# A Three-Strand and Loop Site on a Gliding Motility-Associated C-Terminal Domain, and a 64-Residue Minibinder

Target, gliding motility-associated C-terminal domain-containing protein from Saprospiraceae bacterium: MTTSKPFLPHYLFLIIACTAPFLSCKKDGNSNVLNGCCDTPAINATVGLGHVYVPNVFTPNGDGINDRLVVNGDQNIILIRSFRVSDKEGTTVFYAEDVTPNDPTNAWDGTVNAKYKNGVYSIVMVVEAFDNATATLQGKVCNYRCLDSGEEEPISGAGCQFPAQVLNGVYDPSLPSVESSGCFE

Starting minibinder, the first reference: QTFADDAREVMQFLHKPIDTKEKLDKARKMYNDLAKKYGESVKKNPEHLQLFEKTKEKYKEKVL

Backbone model:
Amino acid sequence: MTTSKPFLPHYLFLIIACTAPFLSCKKDGNSNVLNGCCDTPAINATVGLGHVYVPNVFTPNGDGINDRLVVNGDQNIILIRSFRVSDKEGTTVFYAEDVTPNDPTNAWDGTVNAKYKNGVYSIVMVVEAFDNATATLQGKVCNYRCLDSGEEEPISGAGCQFPAQVLNGVYDPSLPSVESSGCFE
Amino acid sequence: QTFADDAREVMQFLHKPIDTKEKLDKARKMYNDLAKKYGESVKKNPEHLQLFEKTKEKYKEKVL
Repeated sequence: MTTSKPFLPHYLFLIIACTAPFLSCKKDGNSNVLNGCCDTPAINATVGLGHVYVPNVFTPNGDGINDRLVVNGDQNIILIRSFRVSDKEGTTVFYAEDVTPNDPTNAWDGTVNAKYKNGVYSIVMVVEAFDNATATLQGKVCNYRCLDSGEEEPISGAGCQFPAQVLNGVYDPSLPSVESSGCFE
Repeated sequence: QTFADDAREVMQFLHKPIDTKEKLDKARKMYNDLAKKYGESVKKNPEHLQLFEKTKEKYKEKVL
């Protein structure tokens, strides 16, 4: 049996107010899912004597270039104990344990439930180095498939640090991004 | 260069639980193979020697 509490009228107003913000959240997928891409520097950190680099952007479009979110490390990095990628709502979209640095076979391919999903994601990872140093590192990454045939307007490439810009597990800004799709200006 | 990759592989194995005889035997084989193959050459490279000494420390902790 339903009760006629004073909150029913108040709840109706709250429902109406909540629907407007809720509808706005439902429409964000059509406009600015790439907003904030490359605004945060890549993870580029020292862990003990080791160096770790995780790009802040990758382009999973199947061309063999920048397709996977590889965790890079020099010879002093043993493993990434855990590697977690989360969407803006905090939902885990990729998780791996005991990841070998510099190995694309265990790297995120940019899919969520087997479908590509452009957007800005958060990374949390735990890294272990040979000198028993351990660190928890955080950063953001832009997942941008970047297709030629269905080209969206280009996004700024300023601040973007790509998978290809790596030498011996370490970020090298002198290396070209090798991204040629016209998706970055 | 193969030493850093081989040392990393040994170290990754040693970071896992070694709770069966099969794992203990594998840990001994992996470490002994690393020491046999590289034990002399690492003395000529201070960075490699450091990696080897850390691997030995972990081996002693987990196996001995």

The target's site combines strand residues I78, L79, R81, E128, A129 and N132 with loop residues L49, D74, Q75, N76, I77, D98, T100, P101, F130 and D131. It therefore offers greasy surface, chiefly I78, L79 and F130, next to acidic and polar groups.

The binder meets this site with helix 1 and helix 3. In helix 1, A7, R8 and M11 lie against F130, R8 and M11 also reach I78, Q12 hydrogen-bonds to the backbone of I78, and H15 hydrogen-bonds to E128. In helix 3, E47 hydrogen-bonds to Q75, while L51 and K54 lie against F130. All structures and binding effects described here are computed, not observed in experiments.

Each variant is built on the reference, meaning the best design so far, and is compared with it. A mutation is carried forward only when its variant becomes the new reference.

## Helix 3 facing Q75

The first variant carries E47D. In the reference, the binder's E47 sits on helix 3 and hydrogen-bonds to the target's Q75. E47D is predicted to leave binding to the target about unchanged, and the reference stays as it is. D47 keeps the negative charge on a shorter side chain, and only a faint contact with Q75 remains. The hydrogen bond to Q75 is therefore probably not decisive by itself.

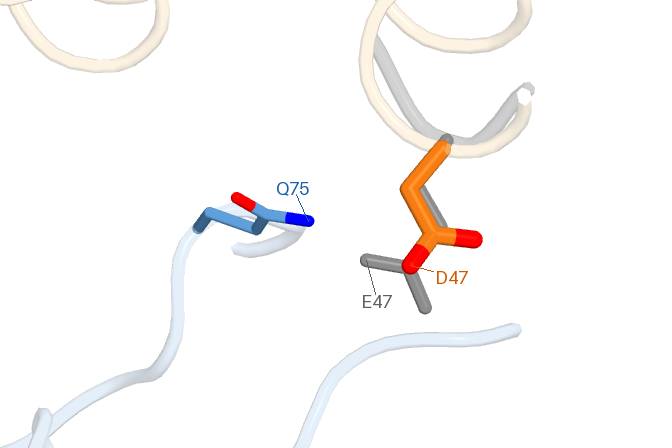
Close-up of E47D beside target residue Q75, with the old side chain in gray, the new one in orange and the target in blue. The close-ups each come from a single predicted structure, whose polar contacts are dashed; only those that persist from model to model count as bonds in the text.

The next variant places a different residue at the same position, E47T, again replacing the glutamate that hydrogen-bonds to Q75. E47T likely disfavors complex formation, and by a large margin, so E47 is retained. The model finds no dependable placement for this variant, which leaves no new contacts to read. Threonine is uncharged, whereas aspartate keeps the acid, so the negative charge may matter more here than the exact contact with Q75.

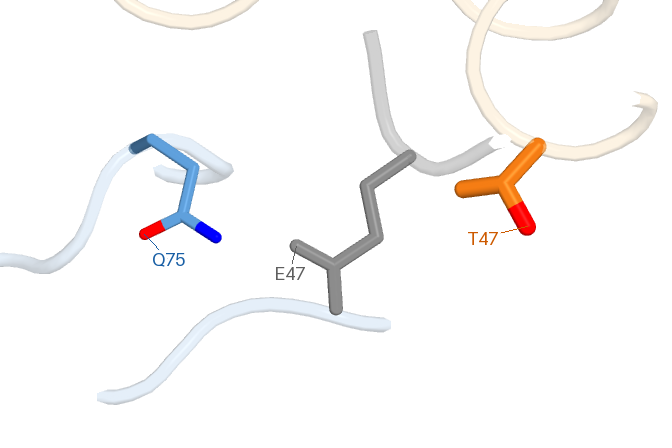
Close-up of E47T, with target residue Q75 drawn.

## Helix 1 along F130 and I78

A4H changes a position near the start of helix 1. The binder's A4 is small and makes only marginal contact with the target's Q75. Regarding the target, the A4H variant is predicted to be a better binder than the reference, and it becomes the new reference. H4 now lies against Q75 and F130 and hydrogen-bonds to N76. Nearby, R8 gains contact with Q75 but gives up its hydrogen bond to the backbone of D74 and its contact with P101. H15 gains a hydrogen bond from its backbone to R81, K16 reaches L79, and Q12 leaves L79. A plausible reason for the gain is that histidine is both aromatic and polar, which suits a spot where F130 and N76 are both within reach.

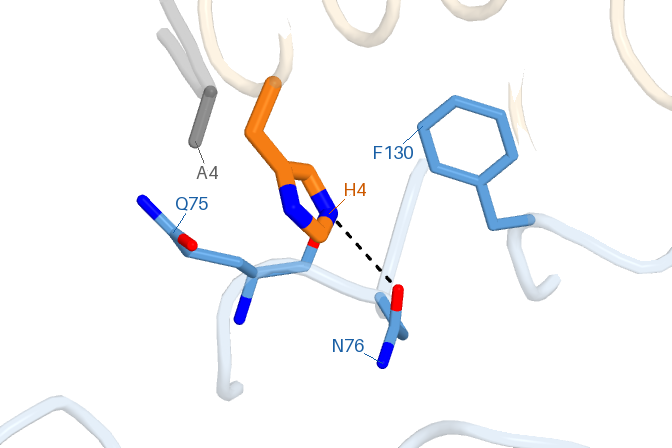
Close-up of A4H, with target residues Q75, N76 and F130 drawn.

M11D falls in the middle of helix 1, where the binder's M11 rests against the target's I78 and F130. M11D is predicted to weaken binding to the target severely, and M11 is kept. No reliable pose emerges, so the fate of the aspartate cannot be described. The likely problem is a charged side chain taking the place of a greasy one between two hydrophobic residues.

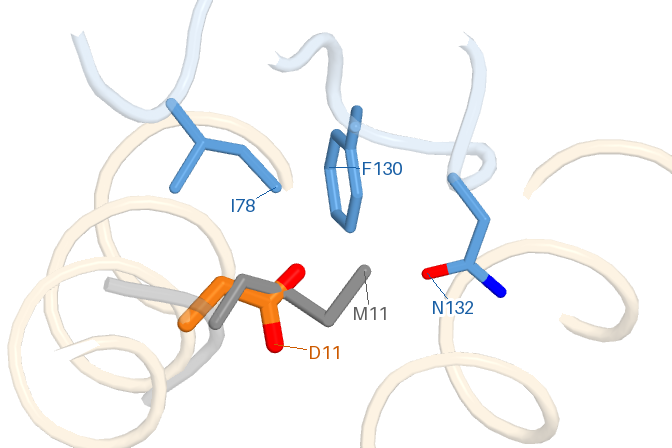
Close-up of M11D, with target residues I78, F130 and N132 drawn.

A7M enlarges a neighboring position on the same helix. The binder's A7 is a small residue that sits against the target's F130. A7M likely disfavors complex formation, and the reference is unchanged. M7 is larger, yet it only grazes F130. H4 loses both its hydrogen bond to N76 and its contact with F130, and R8 leaves Q75, although R8 regains a hydrogen bond to the backbone of D74. The extra bulk probably crowds this part of the interface and costs more than it adds.

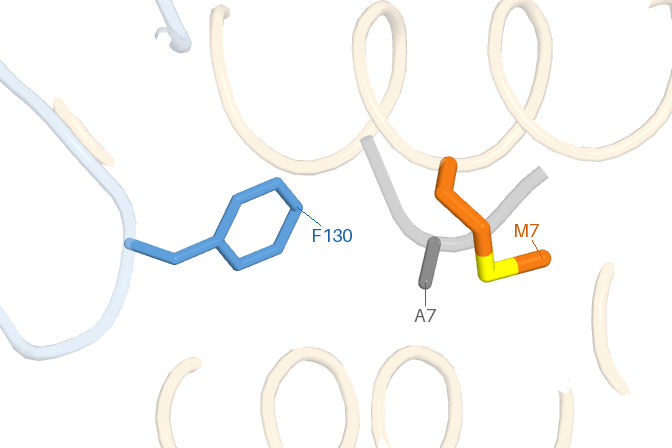
Close-up of A7M, with target residue F130 drawn.

## Helix 1 from R8 to the loop

H15Y changes a residue near the end of helix 1. The binder's H15 touches the target's I78 and L79, hydrogen-bonds to E128 through its side chain, and hydrogen-bonds to R81 through its backbone. Regarding the target, the H15Y variant is predicted to be a worse binder than the reference, and H15 stays. Y15 keeps the backbone hydrogen bond and the contacts with I78 and L79, and it also lies against R81 and E128. Its hydrogen bond, however, now goes to N132 instead of E128, while R8 regains the one to the backbone of D74. The contacts look no poorer overall, so they do not explain the loss; the larger side chain may simply fit less well.

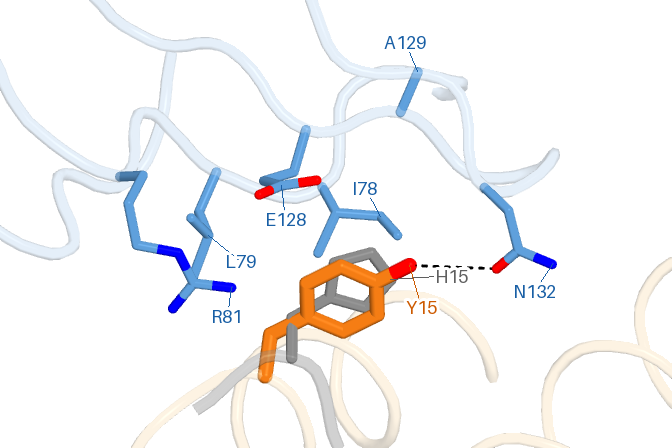
Close-up of H15Y, with target residues I78, L79, R81, E128, A129 and N132 drawn.

R8L replaces a long, positively charged side chain on helix 1. In the reference, the binder's R8 lies against the target's Q75 and hydrogen-bonds to its backbone. R8L is predicted to weaken binding to the target, and R8 is retained. L8 still touches Q75 and adds contacts with I78 and F130, but A7 loses its own contact with F130. Leucine's side chain cannot form hydrogen bonds, so the added greasy contact probably does not repay the lost polar one.

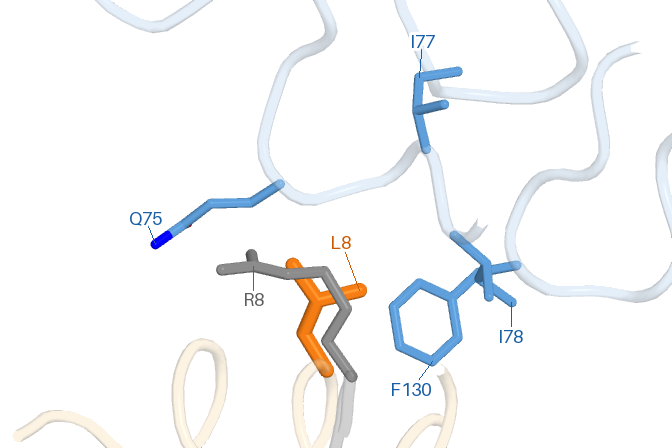
Close-up of R8L, with target residues Q75, I77, I78 and F130 drawn.

K16R lies in the loop just after helix 1. The binder's K16 contacts the target's L79 and D98. K16R likely favors complex formation, and the variant becomes the new reference, carrying A4H + K16R. R16 still rests on L79, and it now forms a salt bridge with D98 and a hydrogen bond to T100. Arginine keeps the positive charge but can form more hydrogen bonds than lysine, which probably suits this acidic and polar pocket of the target.

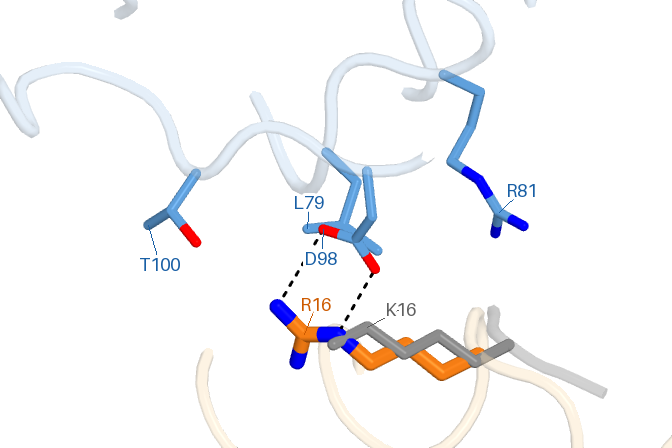
Close-up of K16R, with target residues L79, R81, D98 and T100 drawn.

## Along helix 3

K58A shortens a residue on helix 3. The binder's K58 has only a slight contact with the target's N132. Regarding the target, the K58A variant is predicted to be a far worse binder than the reference, and K58 stays. A58 makes no lasting contact with the target, and the neighboring E57 loses its hydrogen bond to N132, while R8 gains one to the backbone of D74. These changes seem too modest to account for so large a drop, although the loss of a positive charge may contribute.

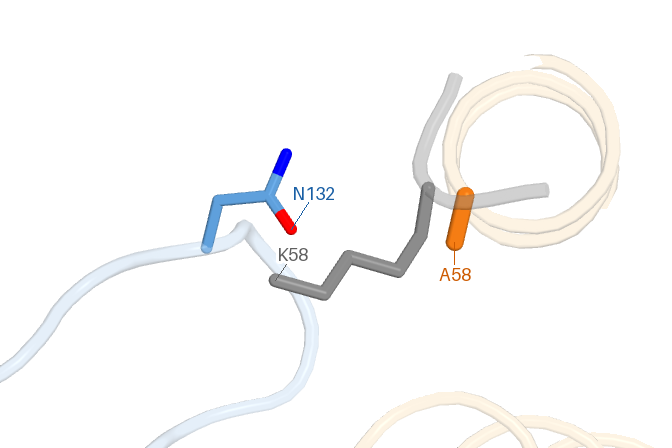
Close-up of K58A, with target residue N132 drawn.

H48F changes a helix 3 residue next to E47. The binder's H48 has no lasting contact with the target. H48F is predicted to weaken binding to the target drastically, so H48 is kept. The calculation gives no credible pose for the variant. Since H48 does not touch the target, the contacts offer no explanation.

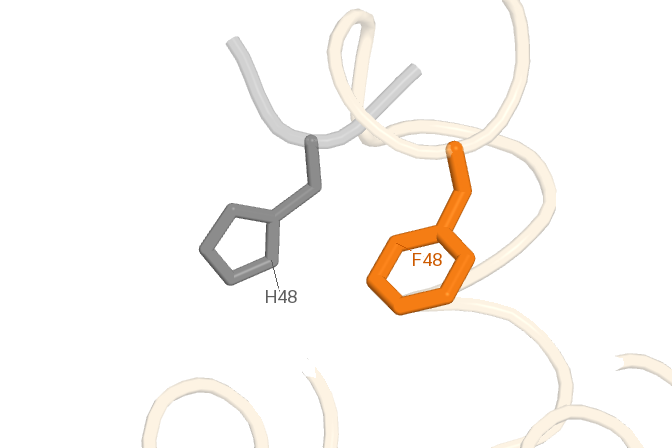
Close-up of H48F, with the variant laid onto the earlier design's pose and no target residue near enough to be drawn.

K54N is another helix 3 mutation. The binder's K54 lies against the target's D131. K54N likely leaves complex formation about unaffected, and the reference remains in place. N54 also rests on D131, and H15 picks up a contact with L79. Asparagine is shorter and uncharged, so lysine's charge appears to contribute little here, even beside an acidic residue.

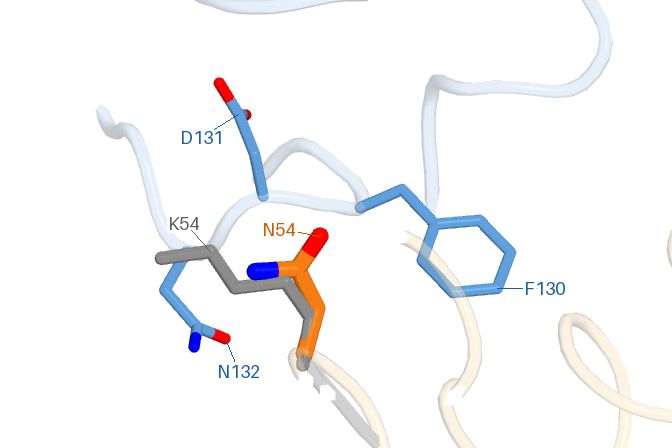
Close-up of K54N, with target residues F130, D131 and N132 drawn.

L51A trims a greasy side chain on helix 3, where the binder's L51 rests against the target's F130. Regarding the target, the L51A variant is predicted to be a far worse binder than the reference, and L51 is retained. A51 still touches F130, so the contact survives in name. Alanine offers much less hydrophobic surface than leucine, which is the likely cost.

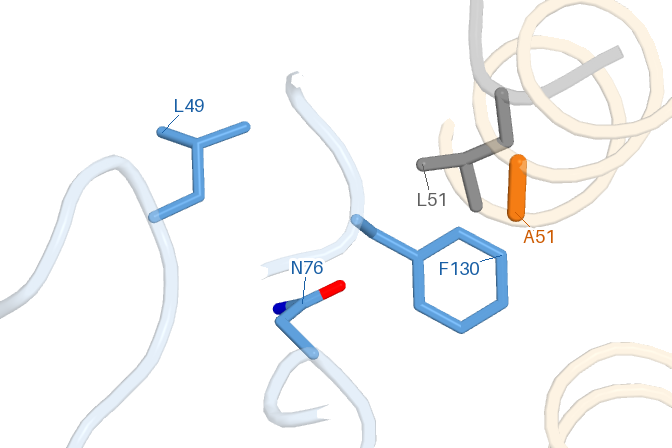
Close-up of L51A, with target residues L49, N76 and F130 drawn.

## Facing E128 through N132

H15K returns to the end of helix 1. The binder's H15 now touches the target's I78, hydrogen-bonds to E128 and keeps its backbone hydrogen bond to R81. H15K is predicted to weaken binding to the target by a wide margin, and H15 stays. K15 retains the contact with I78 and the backbone hydrogen bond, forms a salt bridge with E128 and adds a hydrogen bond to N132. E57 loses its own hydrogen bond to N132. Apart from that loss, the contacts look favorable, so they do not explain the size of the drop. As with tyrosine, a longer side chain than histidine may fit poorly.

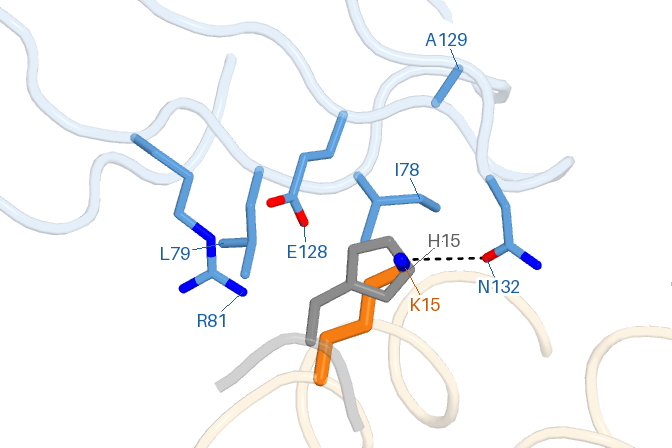
Close-up of H15K, with target residues I78, L79, R81, E128, A129 and N132 drawn.

L51E revisits the leucine that lies against the target's F130. L51E likely disfavors complex formation strongly, and the reference keeps L51. No trustworthy arrangement of the complex results. A negative charge is a poor match for a hydrophobic aromatic residue, which fits with the need for greasy surface suggested by L51A.

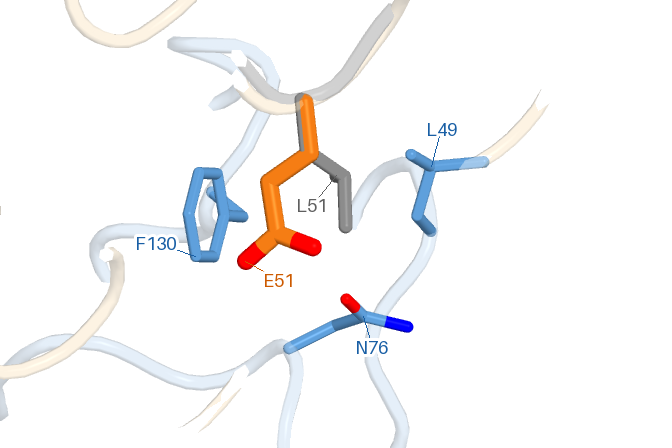
Close-up of L51E, with the variant laid onto the earlier design's pose and target residues L49, N76 and F130 drawn.

E57R reverses the charge of a helix 3 residue. The binder's E57 hydrogen-bonds to the target's N132. Regarding the target, the E57R variant is predicted to be a far worse binder than the reference, and E57 is kept. R57 has no stable contact with the target, though R8 gains a hydrogen bond to the backbone of D74. The lost hydrogen bond and the reversed charge are both possible causes, and this variant cannot separate them.

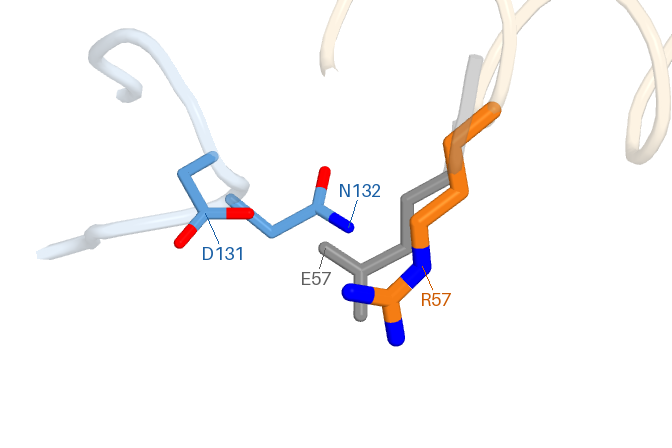
Close-up of E57R, with target residues D131 and N132 drawn.

## The loop and helix 3 beside D131

R16W changes the loop position that now holds arginine. The binder's R16 rests on the target's L79, forms a salt bridge with D98 and hydrogen-bonds to T100. R16W is predicted to weaken binding to the target very strongly, and R16 stays. The variant yields no pose that can be relied on. Tryptophan is bulky and uncharged, so it cannot replace the salt bridge with D98.

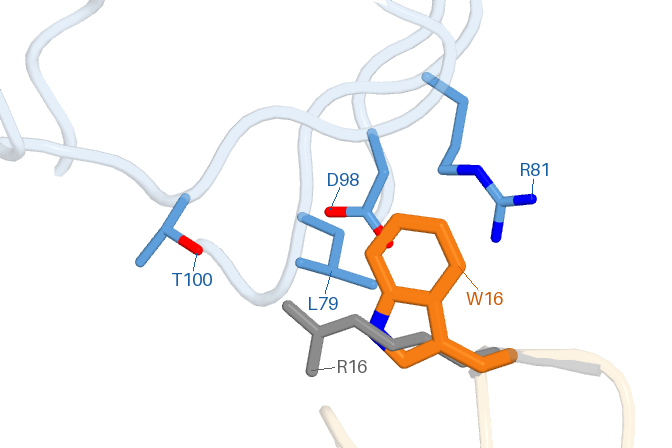
Close-up of R16W, with the variant laid onto the earlier design's pose and target residues L79, R81, D98 and T100 drawn.

K54F places an aromatic residue on helix 3, where the binder's K54 lies against the target's D131. K54F likely favors complex formation by a large margin, and the variant becomes the new reference. F54 keeps the contact with D131 and also lies against F130. An aromatic side chain beside the target's own aromatic residue is probably a better match than lysine.

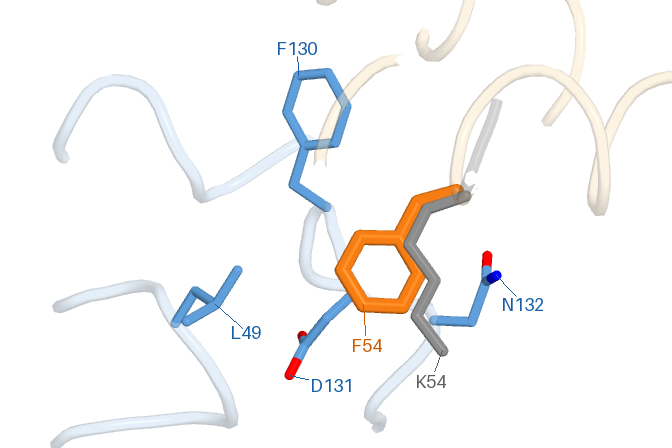
Close-up of K54F, with target residues L49, F130, D131 and N132 drawn.

T20S is a small change in the loop after helix 1. The binder's T20 has no lasting contact with the target. Regarding the target, the T20S variant is predicted to be a far worse binder than the reference, so T20 is retained. The model does not settle on a dependable pose, and the contacts give no reason for it.

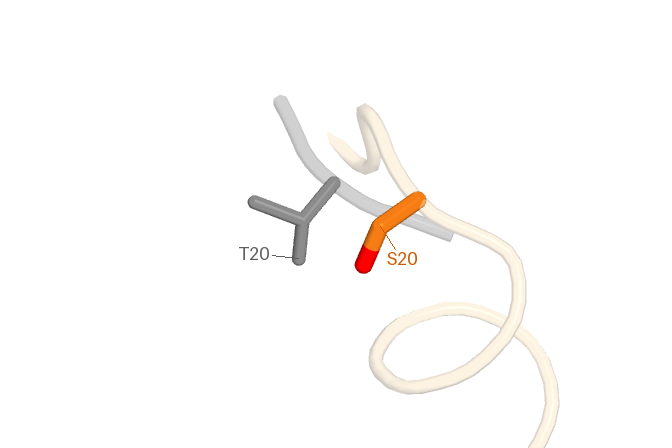
Close-up of T20S, with no target residue near enough to be drawn.

## The final design

The best design overall carries A4H + K16R + K54F and is predicted to bind far better than the starting minibinder.

Final minibinder: QTFHDDAREVMQFLHRPIDTKEKLDKARKMYNDLAKKYGESVKKNPEHLQLFEFTKEKYKEKVL

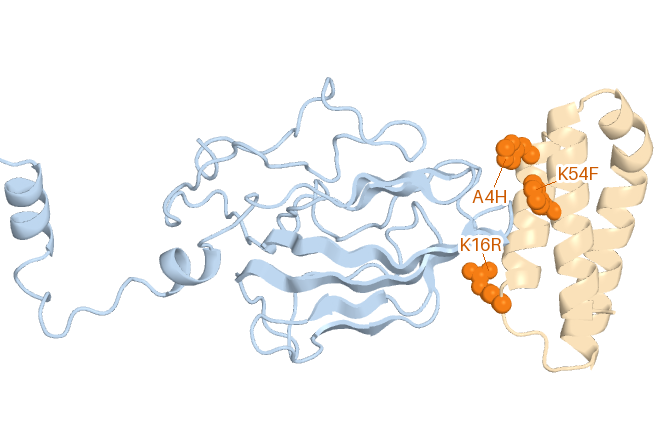
The whole final complex, with the target in pale blue, the binder in pale orange and the side chains that differ from the start shown as orange spheres.

## What this target wants from a binder

The predictions favor a greasy center built around the target's F130 and I78. M11 and L51 supply it, and both positions call for a sizable hydrophobic side chain: an acid fails at each, and alanine falls well short at 51. Position 54 favors an aromatic residue that can reach F130, while lysine and asparagine are about equal there. Position 7 also faces F130 but favors a small residue, since methionine is predicted to be worse.

Polar groups suit the rim. H4 combines contact with F130 and a hydrogen bond to N76. Arginine is favored over leucine at position 8, and over lysine or tryptophan at position 16. In the final model, R16 keeps L79 and T100, but its salt bridge with D98 no longer appears, so the value of that bridge is uncertain. H15 is favored over both tyrosine and lysine, even though those residues make plentiful contacts. Q12, never varied here, hydrogen-bonds to the backbone of I78 and is reasonable to keep.

An acid is favored at position 47, where aspartate serves about as well as glutamate. E57 and K58 are also best left alone, although the reason is less clear: the hydrogen bond from E57 to N132 is absent from the final model. H48 and T20 show that a residue without target contacts can still be sensitive to change.

The main things to avoid are charge against F130 and I78, extra bulk at position 7, and the assumption that more contacts mean stronger predicted binding.